User: The target is Cu-Zn superoxide dismutase from Alphaproteobacteria.

Target sequence: MRNVLLALGTGTALLAAGLAPATAQVSETAAGNMISAEGGALGTITFEQTPNGVLIKTEITGLPEGVHGFHIHETGKCDAADGFKSAGGHYAGDMKHGFLVEGGPHPGDMPNVHVGSDGVLKVEVFNDRVSVKGDTNPLLDEDGSALMIHSGADDYESQPAGDAGSRIACAVIE

Starting minibinder: QSSGGGADFEEVLSAEKQRQSRKFYKQFHREFFDEAKKKGLKLSEEEQYRLAYEYMTRKFKEAGYSDEEAEAAFKYYWNQ

Model: All structures and binding outcomes here are computed predictions, not measurements.

User: Do R22K and F33L together make the binder bind better?

Model: No, predicted binding is far worse. In the parent, Arg22 forms a salt bridge with target Glu74 and hydrogen-bonds to Gly93's backbone, while Phe33 rests against target Asp82, Lys85 and Ser86. The mutant has no reliable placement, and either mutation could be responsible.

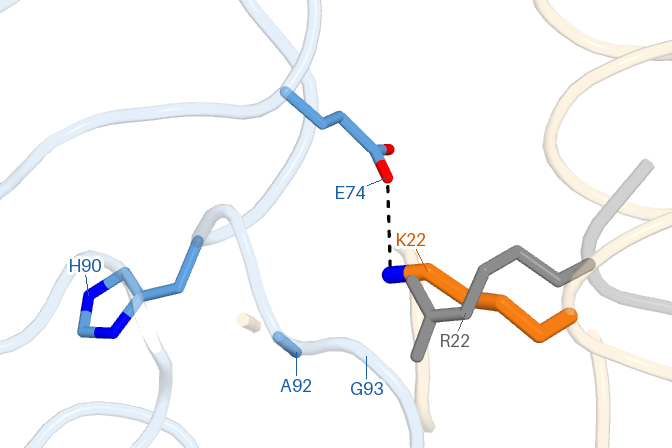
R22K near target Glu74, His90, Ala92 and Gly93, with the old side chain gray, the new one orange and target residues blue. These views use one predicted model apiece and draw its polar contacts as dashes; a bond that most other predictions lack is treated as absent in the text.

User: Is the E10Q, K37E mutant going to bind worse?

Model: Yes, far worse in the prediction, with no dependable pose. Binder Glu10 and Lys37 only graze target Lys96 and Asp79, respectively. Both mutations spoil a charge match, but such faint contacts hardly explain the drop.

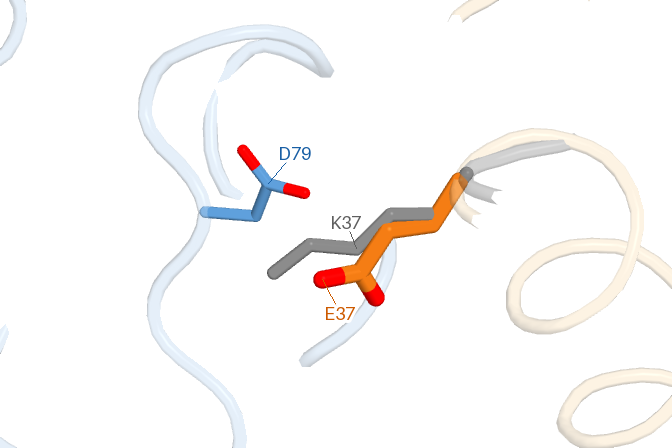
K37E near target Asp79, with the mutant laid onto the parent's pose.

User: Does Q48L make this a weaker binder?

Model: Not weaker; it is predicted to be far stronger. In the binder's third helix, Gln48 lies against target Lys85, whereas Leu48 meets Asp82. Binder Arg22 also gains contact with target Ala92, while binder Asn79 leaves Pro160. A nonpolar side chain may fit better by the patch that binder Phe33 covers. This mutant becomes the parent.

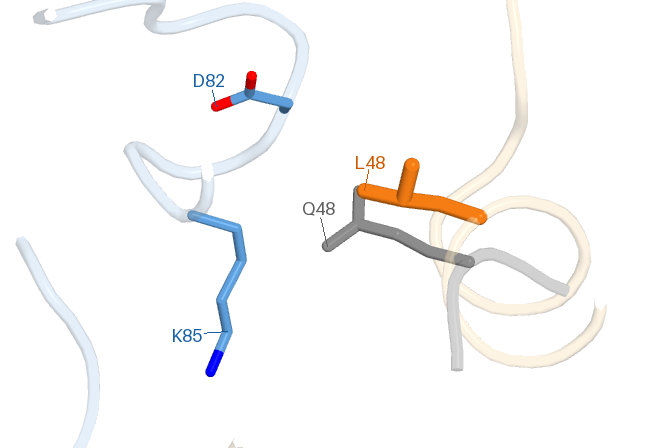
Q48L with target Asp82 and Lys85.

User: Would Y76H be preferred over the parent?

Model: No, the parent is expected to bind far better. Tyr76, in the binder's fourth helix, leans on target Pro160, and the histidine mutant finds no convincing pose. Aromatic rings pair well with proline, and a smaller, more polar ring may do so less well.

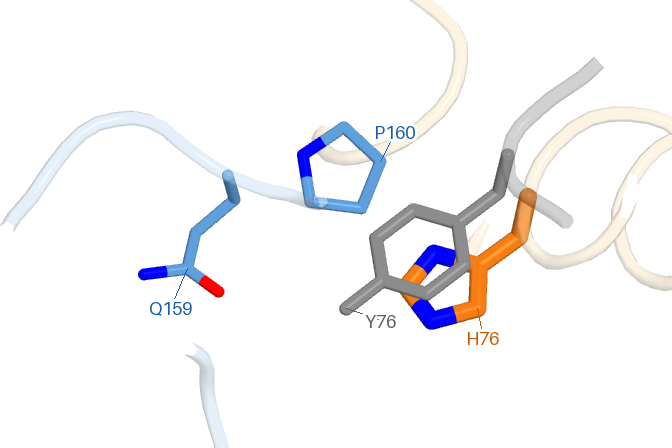
Y76H with target Gln159 and Pro160.

User: Tell me whether W78E affects binding.

Model: It seems to: modelled binding weakens sharply. Binder Trp78 lies against target Lys85 and hydrogen-bonds to it through its own backbone. Glutamate could in principle pair with lysine, yet the mutant's placement is uncertain, suggesting that the large ring matters.

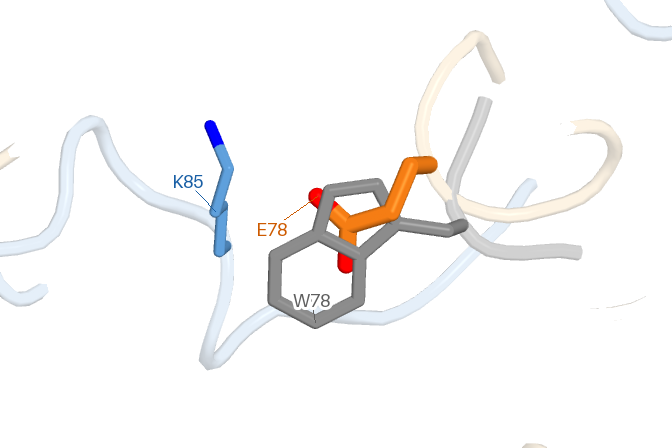
W78E with target Lys85.

User: What does W78F do to predicted binding?

Model: Decline, and a steep one. Phenylalanine keeps an aromatic ring at the position facing target Lys85, but again no trustworthy pose emerges. Tryptophan's size or shape is probably needed, for that contact or for the binder's own fold.

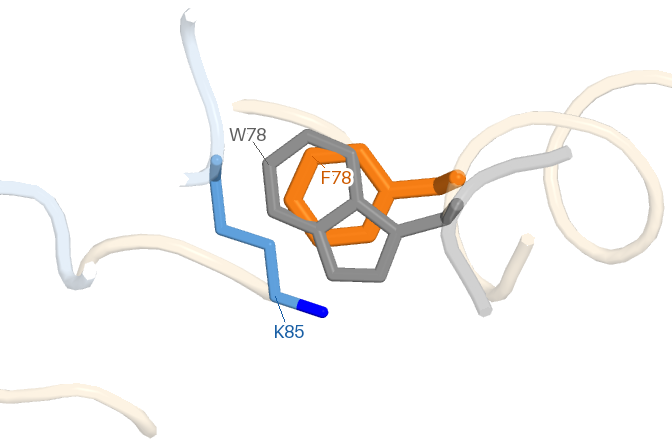
W78F with target Lys85.

User: Does Q80E improve binding?

Model: Yes, predicted binding goes up. The binder's last residue keeps its contacts with target Gly89, His90, His106 and Pro160, including a hydrogen bond from its own backbone to His90. Glu80 adds another, to His90's backbone, plausibly because carboxylate is a strong acceptor. Although binder Arg22 loses its salt bridge with target Glu74, Q80E is carried forward.

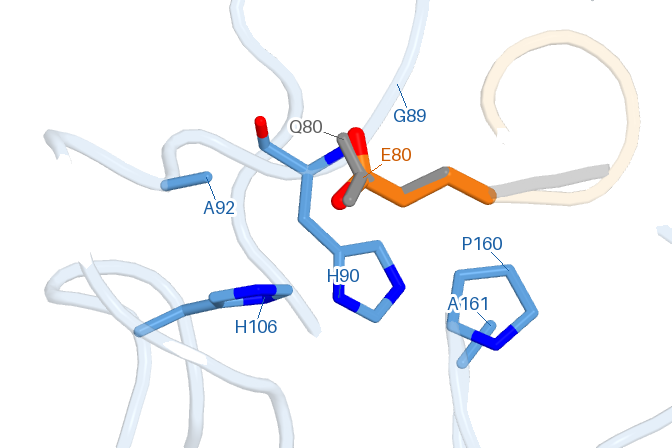
Q80E with target Gly89, His90, His106 and Pro160.

User: Will the Y76F, E80D mutant bind worse?

Model: Yes, it is predicted to be far worse. Binder Phe76 still meets target Pro160 and adds Gln159. The shorter Asp80 keeps the bond to target His90's backbone, but loses the one made by its own backbone and the His106 contact. Lost reach may be the cause, though the missing tyrosine hydroxyl could also matter.

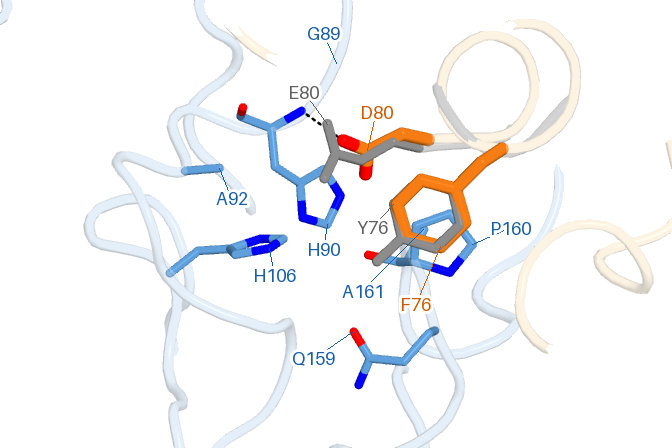
Y76F and E80D with target Gly89, His90, His106, Gln159 and Pro160.

User: Does Y76T weaken the binder?

Model: Yes, the model makes it much weaker. Threonine scarcely reaches target Pro160, where tyrosine rests, and the pose shifts. Binder Arg22 loses its bond to target Gly93, and binder His29 leaves Gly88. Tyrosine's bulk may help hold the whole binder in register.

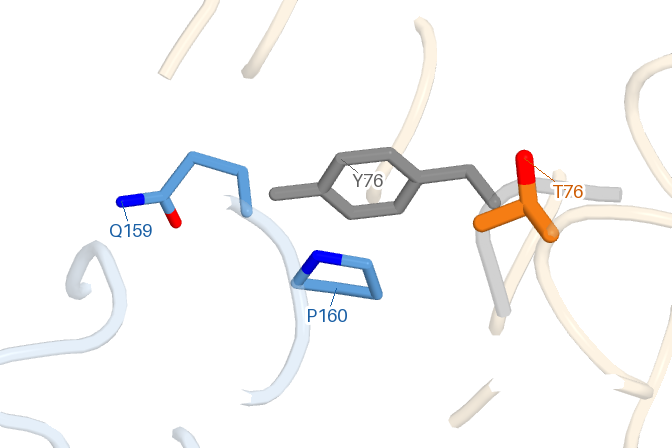
Y76T with target Gln159 and Pro160.

User: Is E80P preferable to the parent?

Model: No, the prediction strongly favors the parent. Binder Pro80 retains target Pro160 and makes a backbone hydrogen bond to Arg167, but gives up Gly89, His106 and both bonds to His90. Proline has neither a backbone NH nor a polar side chain, which likely explains those lost bonds. Binder Trp78 also loses its bond to target Lys85, and a new salt bridge from binder Lys37 to target Asp79 does not compensate.

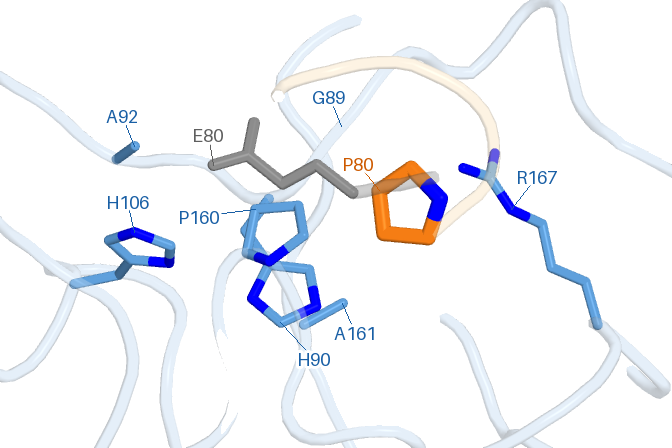
E80P with target Gly89, His90, His106, Pro160 and Arg167.

User: Tell me whether R22A with R30F affects binding.

Model: It seems to: predicted binding falls greatly, and no pose is well supported. The mutations remove binder Arg22's hold on target Ala92 and Gly93, along with binder Arg30's salt bridge to Asp143. Their effects cannot be separated here.

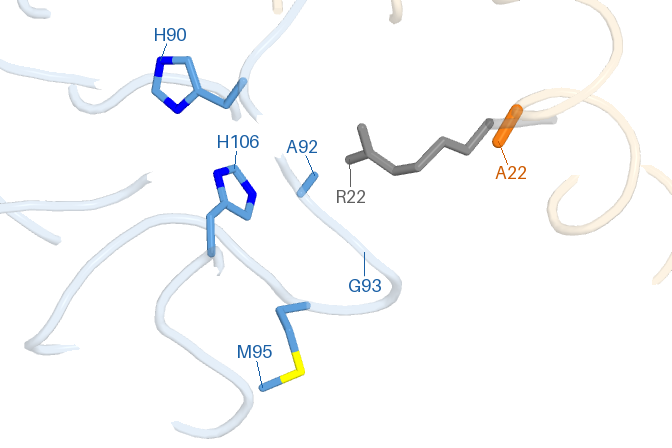
R22A with target His90, Ala92, Gly93, Met95 and His106.

User: What is the effect of E10W with R30H?

Model: None; predicted binding is about the same. Binder Trp10 lies against target Lys96, and binder His30 touches Asp143 and hydrogen-bonds to Thr75, replacing a salt bridge at each position. Binder Asn79 regains target Pro160, while Glu80 drops its bond to target His90's backbone. Gains and losses may cancel, and the parent stays.

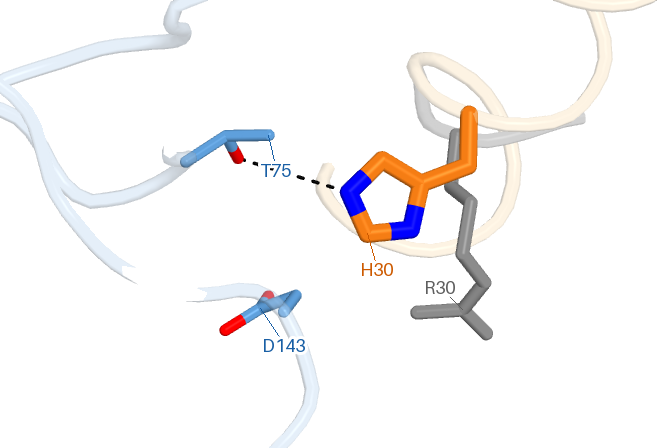
R30H with target Thr75 and Asp143.

User: Does R22Q make it bind better?

Model: No, it is expected to bind far worse. Gln22 keeps the hydrogen bond to target Gly93's backbone but loses Ala92, and binder Glu80 leaves target His106. That bond alone appears insufficient, so arginine's length or charge probably contributes.

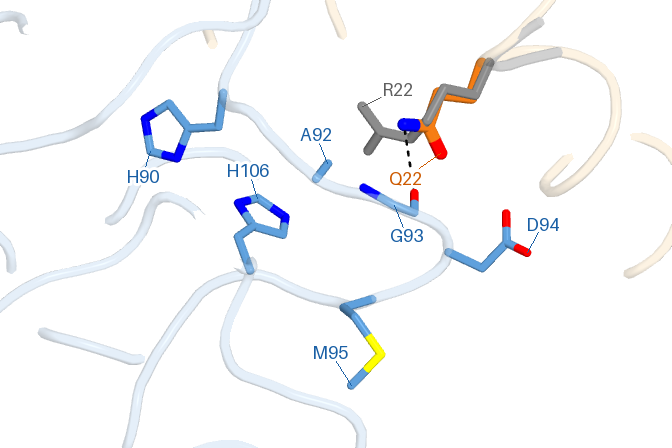
R22Q with target His90, Ala92, Gly93 and His106.

User: Is F33N going to bind worse?

Model: Yes, far worse, and in a different predicted pose. Where binder Phe33 covers target Asp82, Lys85 and Ser86, Asn33 ends up against Ser158, hydrogen-bonded to Gln159's backbone. A small polar side chain apparently cannot replace the ring as an anchor.

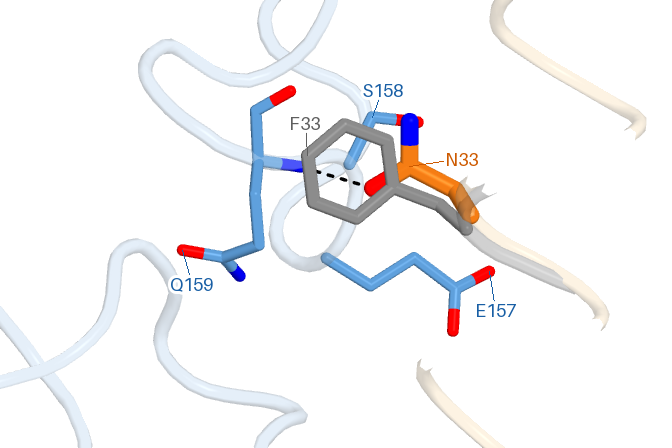
F33N with target Glu157, Ser158 and Gln159, with the parent laid onto the new pose.

User: Do R30I and K39R together make a weaker binder?

Model: Not weaker; stronger, according to the prediction. Binder Ile30 trades the salt bridge with target Asp143 for close contact with Thr75 and Asp143. Neighboring His29 gains target Thr75 and a hydrogen bond to Gly88's backbone. Neither lysine nor arginine at binder position 39 touches the target consistently, so R30I is the likelier cause, though it is not tested alone. Both mutations enter the parent.

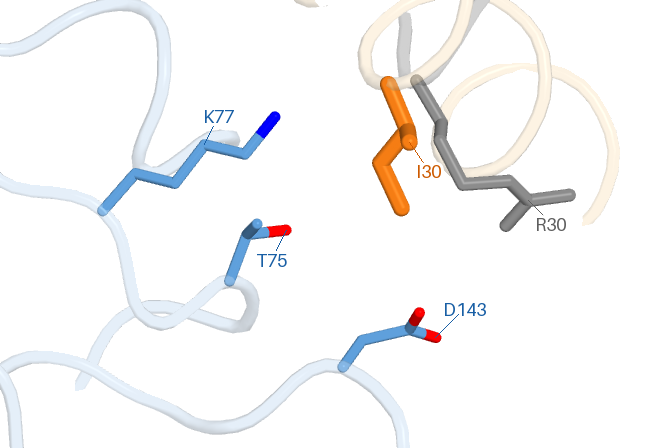
R30I with target Thr75, Lys77 and Asp143.

User: Would E10W alone be preferred over this parent?

Model: No, the parent's predicted binding is far better. Binder Glu10's salt bridge to target Lys96 goes, and Trp10 meets Gln159 as the pose shifts. Binder Arg22 swaps target Ala92 and Gly93 for Glu74, which binder Lys26 leaves, and binder Tyr25 bonds to Asp82. Since E10W with R30H is neutral in the earlier parent, its cost seems to depend on the surrounding sequence.

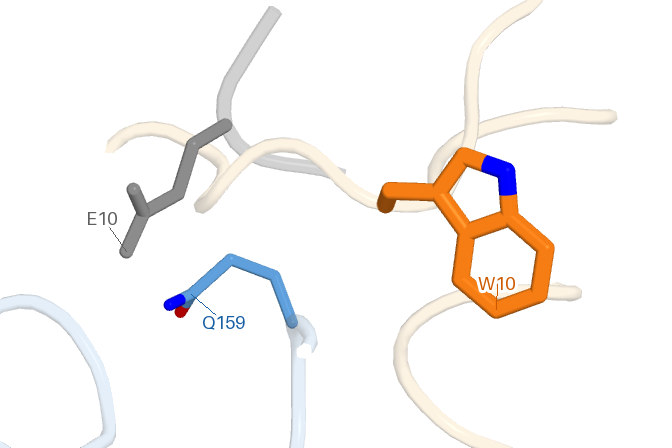
E10W with target Gln159, with the parent laid onto the new pose.

User: Tell me whether H29P affects binding.

Model: It seems to: computed binding weakens. Binder His29 touches target Thr75, Ser86 and Gly88, hydrogen-bonding to the backbones of the last two. Proline makes no lasting contact and may distort the helix. Binder Arg22's bond moves from target Gly93 to His90, and binder Lys26's salt bridge from Asp143 to Asp141. The parent stays.

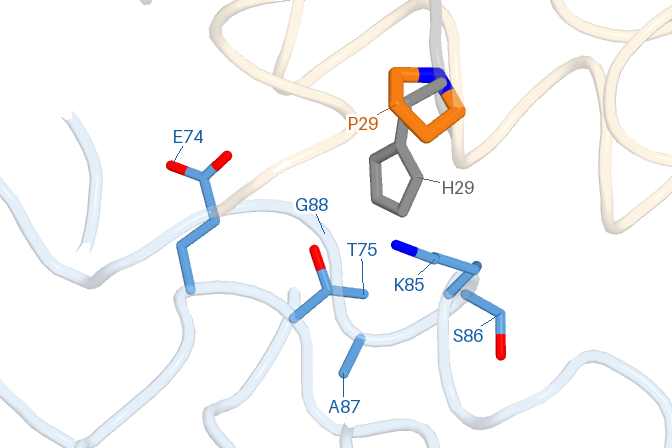
H29P with target Thr75, Ser86 and Gly88.

User: Which design is best overall, and what does this target want?

Model: The best carries Q48L, Q80E, R30I and K39R. It has a confidently modelled interface and is predicted to bind far better than the start.

Final sequence: QSSGGGADFEEVLSAEKQRQSRKFYKQFHIEFFDEAKKRGLKLSEEELYRLAYEYMTRKFKEAGYSDEEAEAAFKYYWNE

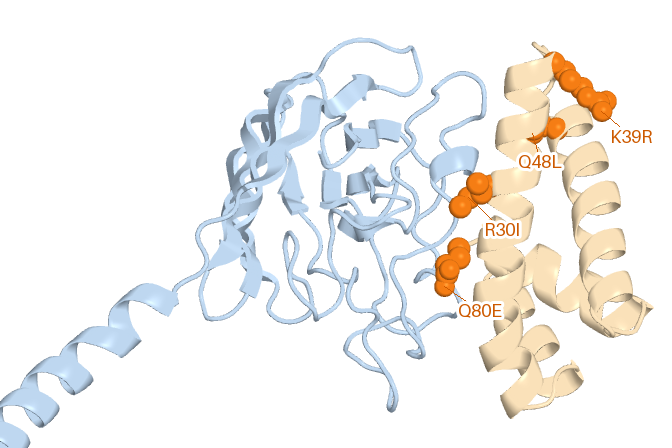
The final complex, with the target pale blue, the binder pale orange and side chains that differ from the start as orange spheres.

The predictions favor large aromatics at three binder positions: Phe33 over target Asp82, Lys85 and Ser86, Trp78 against Lys85, and Tyr76 against Pro160. They also favor nonpolar Leu48 by target Asp82 and, less certainly, Ile30 by Thr75 and Asp143.

Exposed target backbone calls for hydrogen-bonding side chains with enough reach: binder Arg22 for Gly93, His29 for Ser86 and Gly88, and Glu80 for His90. Salt bridges join binder Glu10, Lys26 and Asp34 to target Lys96, Asp143 and Lys77, respectively, though the last two pairs are untested and binder position 30 can do without one.

The predictions argue against shrinking the aromatics or Arg22, and against proline at binder position 29 or 80. Even a conservative swap such as W78F can be costly.